Side-chain swaps in a minibinder against a DUF6934 family protein

The target is a DUF6934 family protein from Chitinophagaceae.

Target sequence: MSNLYHRYDITETSDEVSTNFLFFSKGGNEEEEVPKIIQFTYIRDYKNTPVYNLGFGDFDMNTGFINDEAMSDNGDVYRVFNTVLSTVPFFFEKYPNAALLVRGSDGRTEYEFNCKQNCKRKCIDLCHNFNRRMRLYCNYVSRKHGLLRVDYQFLGGYANDIGWFDFTEFDPGSLYECIIVSGKSLNLIYEAR

Starting binder sequence: SEEKKQKIKKTLRRALKGLPDVTPSQAFIILVVASVYIRLSKGDKELHSLYIQFFEARYEKNKGLFTEEEKEELLGLYREAVNA

Predicted starting complex, target first:
């Protein structure tokens, strides 16, 4: 009913370079709980603003690493997505003057190439699994743009040839390779638009 | 499945022979995850015992990395999982 998109409970832990949130994705049979991690990690300064990456994926208990290339889920994609979204306010409480870079591994050119090499489906134009996470992120920001713009600003980005992104103001309805979100007081784009 | 359970048991036995080094945050998360699997494995005595051994070995290796509050939280999760 109204709780179809309810979020999972999260456990927070941090070290010097990352803030992590753990939850368990519970499919219909509750016996299979998949540990998932949301990790915010500093990656660089950009226009005098520290930028953190939002990493997300399955947690490997044996290695302690995150696998962000997983394609399957427990059929709870929107509950998982809502859980990921719920961590963003905690990030900005901790790092109010930072920007957050959001991208899925499945939306990068490298991922598209690897997906086509290993894809069992006949993908003529685009890999069937390409941009799945970024489509969720972009659609959410587009749908809630008027509300989110009260507290945040959004830039959409496409990979460039020097290993970063070219950003523009987020245009609702567009699909981007990444999104930067920050508080409204930060200026991450020159007023060339 | 029984095939999946045997695979997990083999992996746990191997891990108990040598736990890799991890960061403090990774260690904490590993132990929280292990506590959940202790609870979920009660239906298979061998698997349950292996998860308990895994938690204890990982905790012993990494407990020097945790604050007192973190130790209290992890040991509380452990006790709840074992006694549930």
């Amino acid at each position: 009913m109204s709780n179809l998109y309810h979020r999972y409970d999260i456990t927070e832990t941090s070290d010097e370079v990352s803030t992590n949130f753990l939850f368990f994705s519970k499919g219909g049979n509750e016996e299979e709980e998949v540990p998932k991690i949301i990790q915010f990690t500093y990656i660089r300064d950009y226009k005098n603003t520290p930028v953190y990456n939002l990493g997300f994926g399955d947690f490997d208990m044996n290695t302690g690493f995150i696998n962000d290339e997983a394609m399957s889920d427990n059929g709870d994609v929107y509950r998982v997505f809502n859980t990921v979204l719920s961590t963003v306010p905690f990030f900005f409480e901790k790092y109010p003057n930072a920007a957050l870079l959001v991208r899925g591994s499945d939306g990068r050119t490298e991922y598209e190439f690897n997906c086509k090499q290993n894809c069992k489906r006949k993908c003529i134009d685009l890999c069937h699994n390409f941009n799945r996470r970024m489509r969720l992120y972009c659609n959410y920001v587009s749908r809630k743009h008027g509300l989110l713009r009260v507290d945040y600003q959004f830039l959409g980005g496409y990979a460039n040839d020097i290993g970063w992104f070219d950003f523009t103001e987020f245009d609702p309805g567009s699909l981007y390779e990444c999104i930067i979100v920050s508080g409204k007081s930060l200026n991450l784009i020159y007023e060339a638009r | 499945s029984e095939e999946k359970k045997q695979k997990i048991k083999k992996t746990l036995r191997r891990a108990l022979k040598g736990l890799p080094d991890v960061t403090p945050s990774q260690a904490f998360i590993i132990l929280v995850v292990a506590s959940v699997y202790i609870r979920l494995s009660k239906g298979d005595k061998e698997l349950h015992s292996l998860y308990i051994q895994f938690f204890e070995a990982r905790y012993e290796k990494n407990k020097g990395l945790f604050t007192e509050e973190e130790k209290e939280e992890l040991l509380g999760l452990y006790r709840e999982a074992v006694n549930a």

All structures and binding effects here are predictions from a model, and experiments might show something different.

The first mutant is T23R, in a binder loop where the threonine only grazes target D15. The swap is predicted to boost binding and gives a new running best. The arginine lies against target D15 and V17, forms a salt bridge with D15 and hydrogen-bonds to target S18, while binder S25 gains contact with target S14. A long, positive side chain probably suits this spot because it reaches an acidic group that threonine hardly engages.

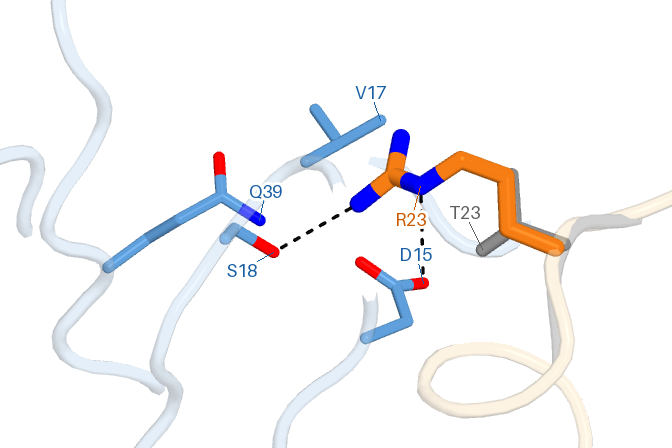
T23R, with the old side chain in gray, the new one in orange and target D15, V17, S18 and Q39 in blue. These views use one predicted model apiece and draw its polar contacts as dashes; the discussion ignores those that don't recur across predictions.

Y37F removes the hydroxyl from a helix 2 tyrosine that rests on target P35 and hydrogen-bonds to the backbone of target E33. Predicted binding is about the same, so the running best stands. Phenylalanine keeps the P35 contact without the hydrogen bond, and binder S25 loses touch with target S14. The ring seems to matter more than its hydroxyl.

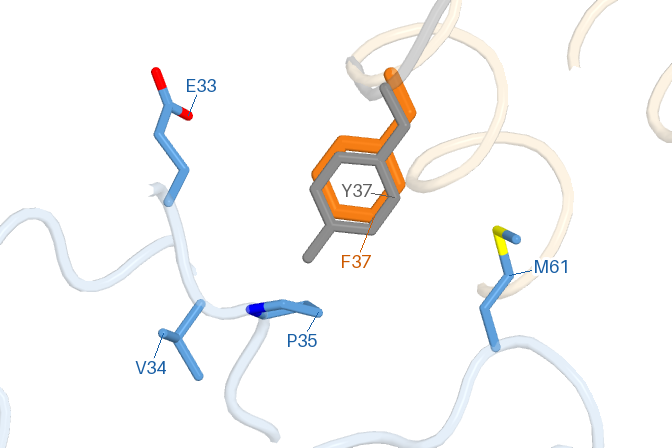
Y37F beside target E33, V34, P35 and M61.

Further along helix 2, L40F replaces a leucine that leans on target E33. This mutant is predicted to diminish binding and is set aside. Phenylalanine meets the same glutamate and finds no new partner, so its larger, stiffer side chain may simply fit less well.

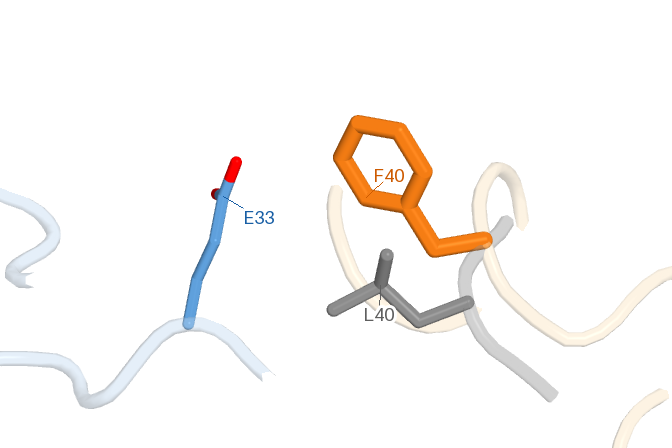
L40F beside target E33.

R58Q exchanges a helix 3 arginine that brushes target N62. The prediction hardly moves, and the arginine stays. Glutamine has no lasting contact with the target, although binder Y37 gains one with target M61. The arginine's light touch apparently contributes little.

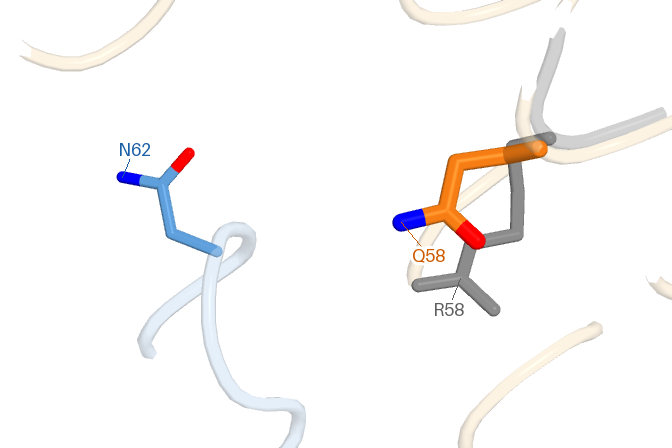
R58Q near target N62.

In the binder loop, V22I enlarges a valine that is in marginal contact with target T63. It is predicted to diminish binding and is not kept. Isoleucine finds no steady partner, and binder S25 loses both its contact with target S14 and its hydrogen bond to target N20, though binder Y37 reaches target M61. The added bulk may shift the loop and the start of helix 2.

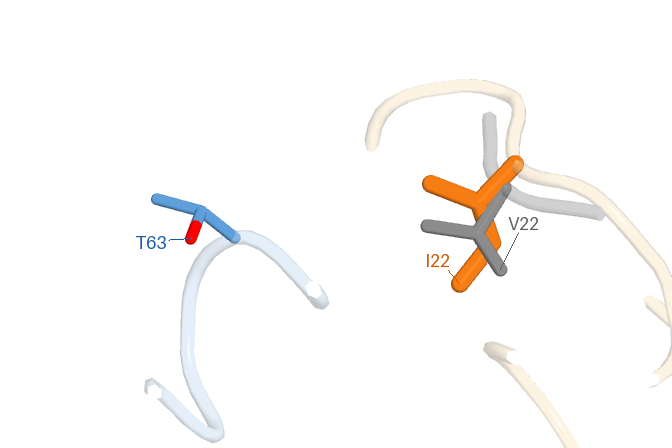
V22I near target T63.

L12A trims a helix 1 leucine that skims target M61 and N62. Modelled binding is essentially unchanged, and the running best keeps leucine. Alanine falls short of the target, while binder A15 settles against target N62 and binder Y37 against target M61. These contacts may offset whatever little is lost.

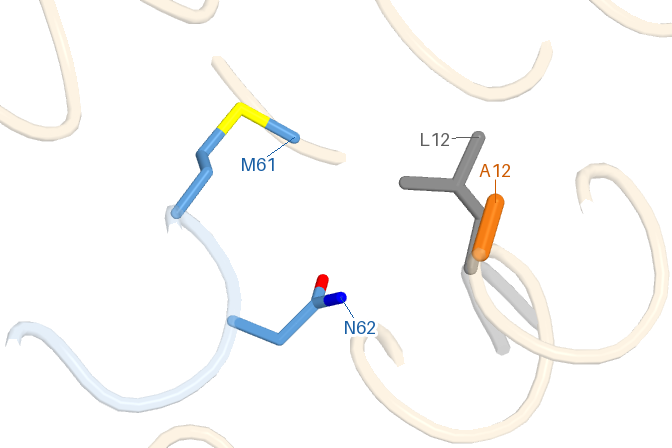
L12A near target M61 and N62.

On helix 2, F28L replaces a ring that lies against target T13. The swap is predicted to diminish binding, so phenylalanine remains. Leucine makes no persistent target contact, and binder R23 loses its salt bridge to target D15, its packing with V17 and its hydrogen bond to S18. The ring probably helps seat this end of the helix so that the arginine can reach its partners.

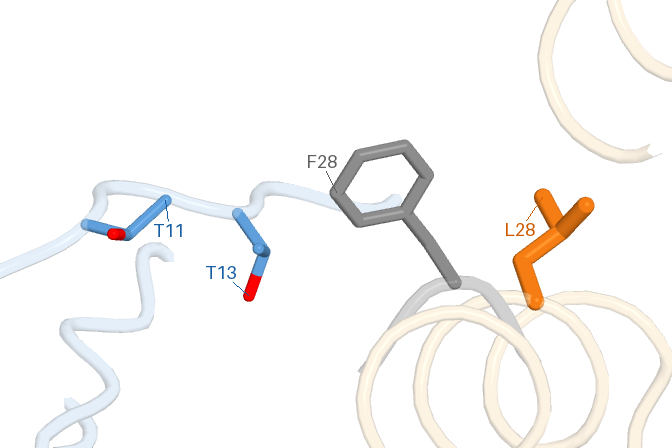
F28L beside target T11 and T13.

R23I puts a branched hydrocarbon in place of the loop arginine that engages target D15, V17 and S18. This is predicted to diminish binding, and arginine is retained. Isoleucine only grazes D15, and binder S25 loses its contact with target S14, its backbone hydrogen bond to D15 and its hydrogen bond to N20. Both threonine and isoleucine fare worse than arginine, which suggests a need for reach and positive charge.

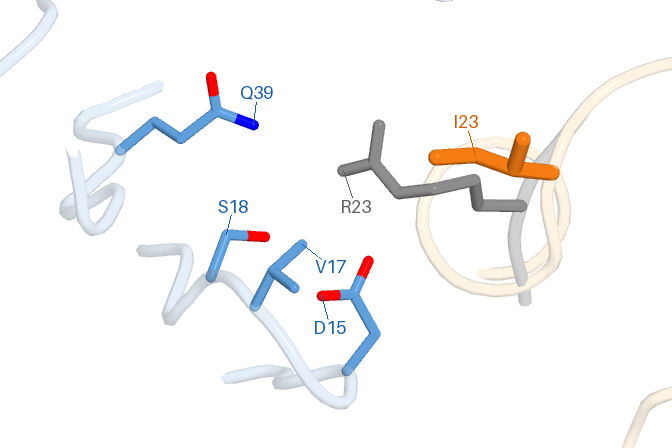
R23I with target D15, V17, S18 and Q39.

The next mutant is A15W+V36R+Y51F. Beforehand, A15 on helix 1 brushes target N62, V36 on helix 2 rests on target F24, and Y51 on helix 3 meets target M61. Together the swaps are predicted to diminish binding, and the mutant is dropped. Binder W15 contacts M61 and N62 and hydrogen-bonds to the latter, R36 keeps F24 and adds a salt bridge to target E33, and both F51 and Y37 touch M61. However, hydrogen bonds from binder R23, S25 and Q26 to target S18, N20 and G64, respectively, disappear. Those losses may outweigh the gains, but this mutant cannot show which swap is responsible.

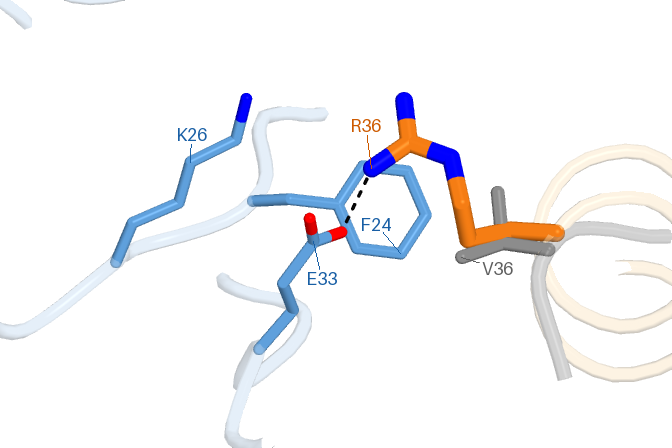
V36R with target F24, K26 and E33.

V33D changes a valine in the middle of helix 2, surrounded by target L22, F24, P35, F59 and M61. It is predicted to diminish binding greatly and is discarded. The binder can no longer be placed reliably on the target, so there are no new contacts to read. The likely cause is the cost of stripping water from a carboxylate and burying it among nonpolar side chains.

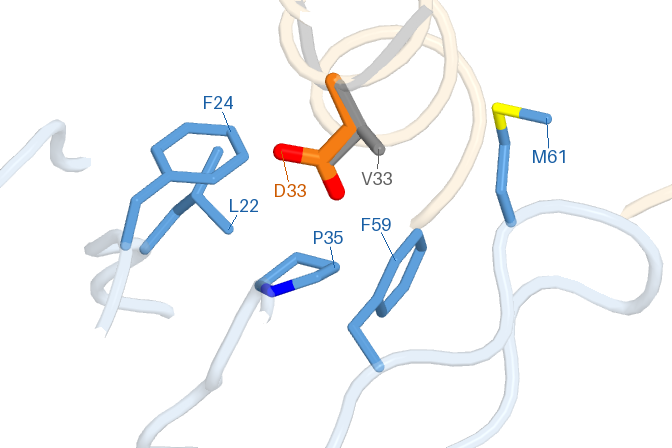
V33D, overlaid on the pose of the running best, with target L22, F24, P35, F59 and M61.

K4R+T11S+I30V alters two helices. On helix 1, binder K4 forms a salt bridge with target E32 and binder T11 touches target N62; on helix 2, I30 fits against target F59, M61 and G64. The combination is predicted to diminish binding sharply and is not carried forward. Although each swap is conservative, no dependable bound arrangement emerges. Shortening I30 could loosen the hydrophobic center, but its effect cannot be separated from those of the other two swaps.

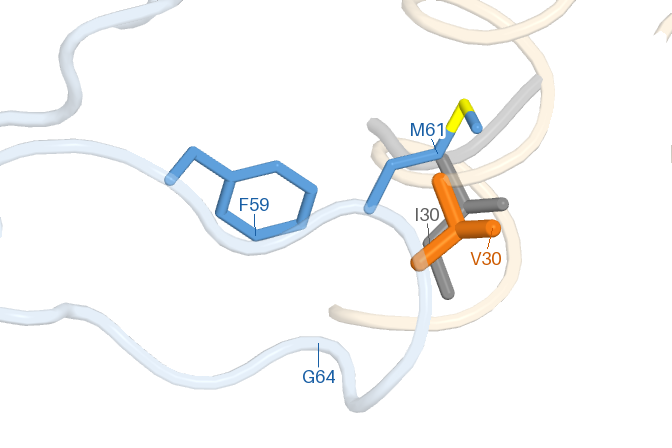
I30V with target F59, M61 and G64.

V36R+Y37F+R79K changes the valine on target F24, the tyrosine that meets target P35 and the E33 backbone, and a helix 4 arginine with no regular target partner. This mutant is predicted to boost binding, and all three swaps join the running best. Binder R36 lies on F24 and pairs with E33, though it also approaches the like charge of target K26. Binder F37 keeps P35, K79 stays out of contact, and S25 loses its backbone hydrogen bond to target D15 and its bond to target N20. The new salt bridge is a plausible source of the gain, since Y37F alone makes little difference, but neither V36R nor R79K is tested by itself.

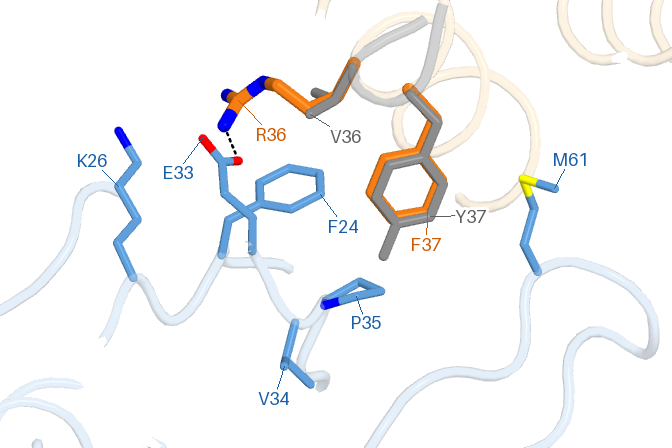
V36R+Y37F with target F24, K26, E33, V34, P35 and M61.

A15W now comes alone, at the helix 1 alanine that lightly touches target N62. It is predicted to diminish binding, and alanine stays. Tryptophan lies against target M61 and N62, and binder P20, V22 and Q26 gain contacts with target N62, T63 and G64, respectively, while binder T11 leaves N62. The added contacts do not explain the outcome.

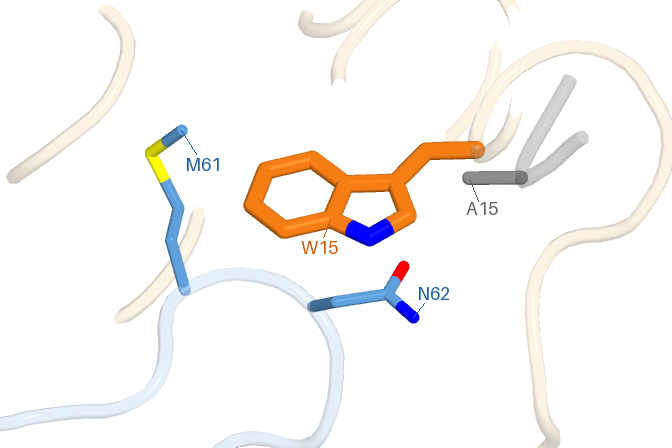
A15W beside target M61 and N62.

Y51F, also alone, takes the hydroxyl off the helix 3 tyrosine that rests on target M61. The swap is predicted to diminish binding and is left out. The ring still meets M61, and the only contact lost is between binder T11 and target N62. The hydroxyl may help position the binder's own helices, though the contacts do not show this.

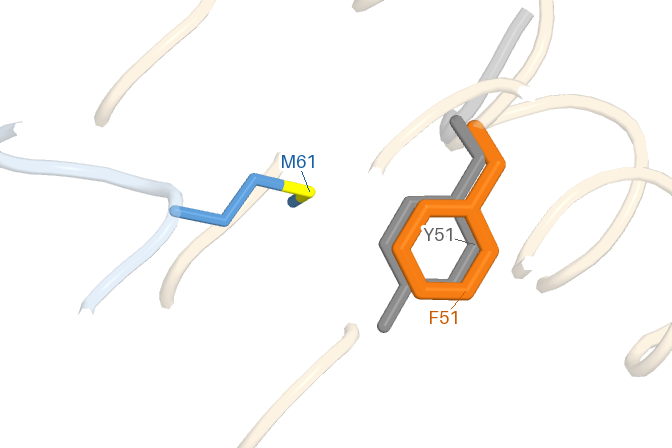
Y51F beside target M61.

N62Y changes the binder's own N62, a helix 3 residue without a steady target contact. The mutant is predicted to boost binding and becomes the running best. Tyrosine also stays clear of the target, but binder S25 regains its backbone hydrogen bond to target D15 and its bond to target N20. Binder F37 reaches target M61, while binder T11 parts from target N62. The effect is presumably indirect, perhaps through the packing of the helical bundle.

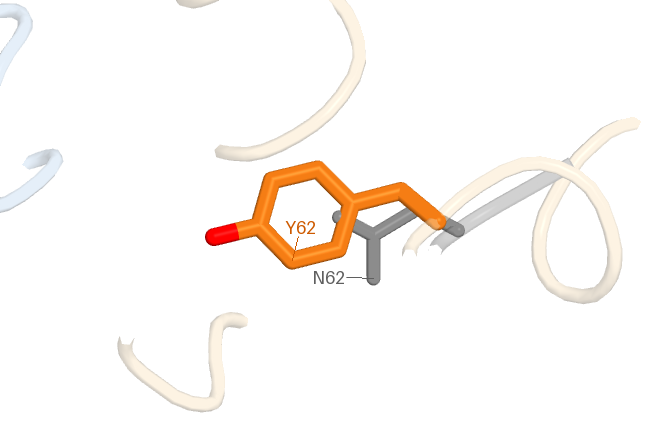
N62Y on the binder, with no target residue close enough to draw.

A57K places a lysine on helix 3 where alanine has no stable contact with the target. Binding is expected to stay about level, and the swap is not adopted. Lysine likewise finds no partner, although binder R58 gains a hydrogen bond to the backbone of target N62. The position probably tolerates the charge because it lies outside the interface.

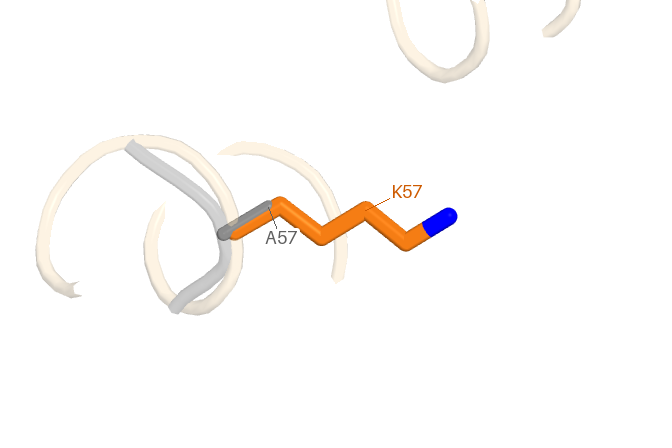
A57K, with no target residue close enough to draw.

A15W returns in the running best that carries Y62, again replacing an alanine that brushes target N62. This time predicted binding is much the same, and the running best is unchanged. Tryptophan again meets target M61 and N62, and binder R58 gains hydrogen bonding to that asparagine, including its backbone. The effect of this bulky residue appears to depend on the rest of the binder.

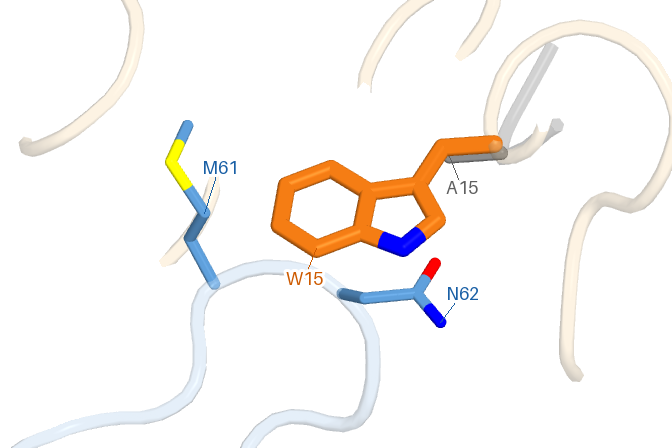
A15W with target M61 and N62.

The overall best design is T23R+V36R+Y37F+N62Y+R79K. These swaps together are predicted to boost binding greatly over the start, and the interface is modelled with confidence.

Final binder sequence: SEEKKQKIKKTLRRALKGLPDVRPSQAFIILVVASRFIRLSKGDKELHSLYIQFFEARYEKYKGLFTEEEKEELLGLYKEAVNA

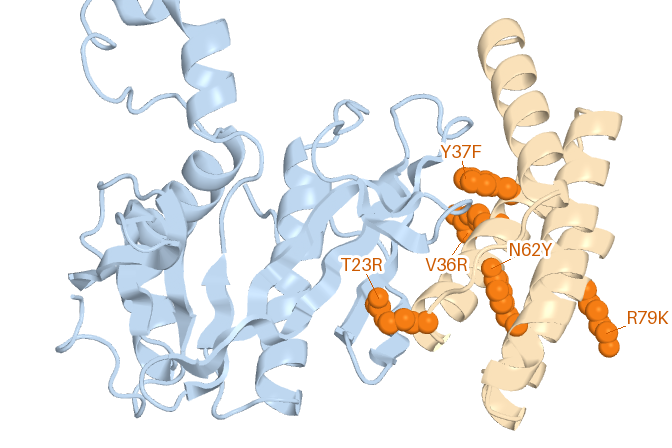
The whole final complex, with the target in pale blue, the binder in pale orange and the side chains that differ from the start as orange spheres.

The predictions favor a binder that lays the nonpolar face of helix 2 across the target's strands. Binder I29, I30, V32 and V33 cover the patch formed by target L22, F24, P35, I37, F59 and M61, while the rings of binder F37, Y51 and F54 gather around M61. Position 37 accepts phenylalanine or tyrosine, whereas position 51 favors tyrosine, position 28 phenylalanine and position 40 leucine.

At the edges, the predictions favor arginine at binder position 23 for target D15, supported by hydrogen bonds from binder S25 and Q26. Arginine at 36 may serve target E33 similarly, and tyrosine at binder position 62 seems to help from outside the interface. They argue most strongly against an acidic residue at 33 and against K4R+T11S+I30V, and they also disfavor isoleucine at 22 or 23. Tryptophan at 15 adds contact without any predicted gain in binding.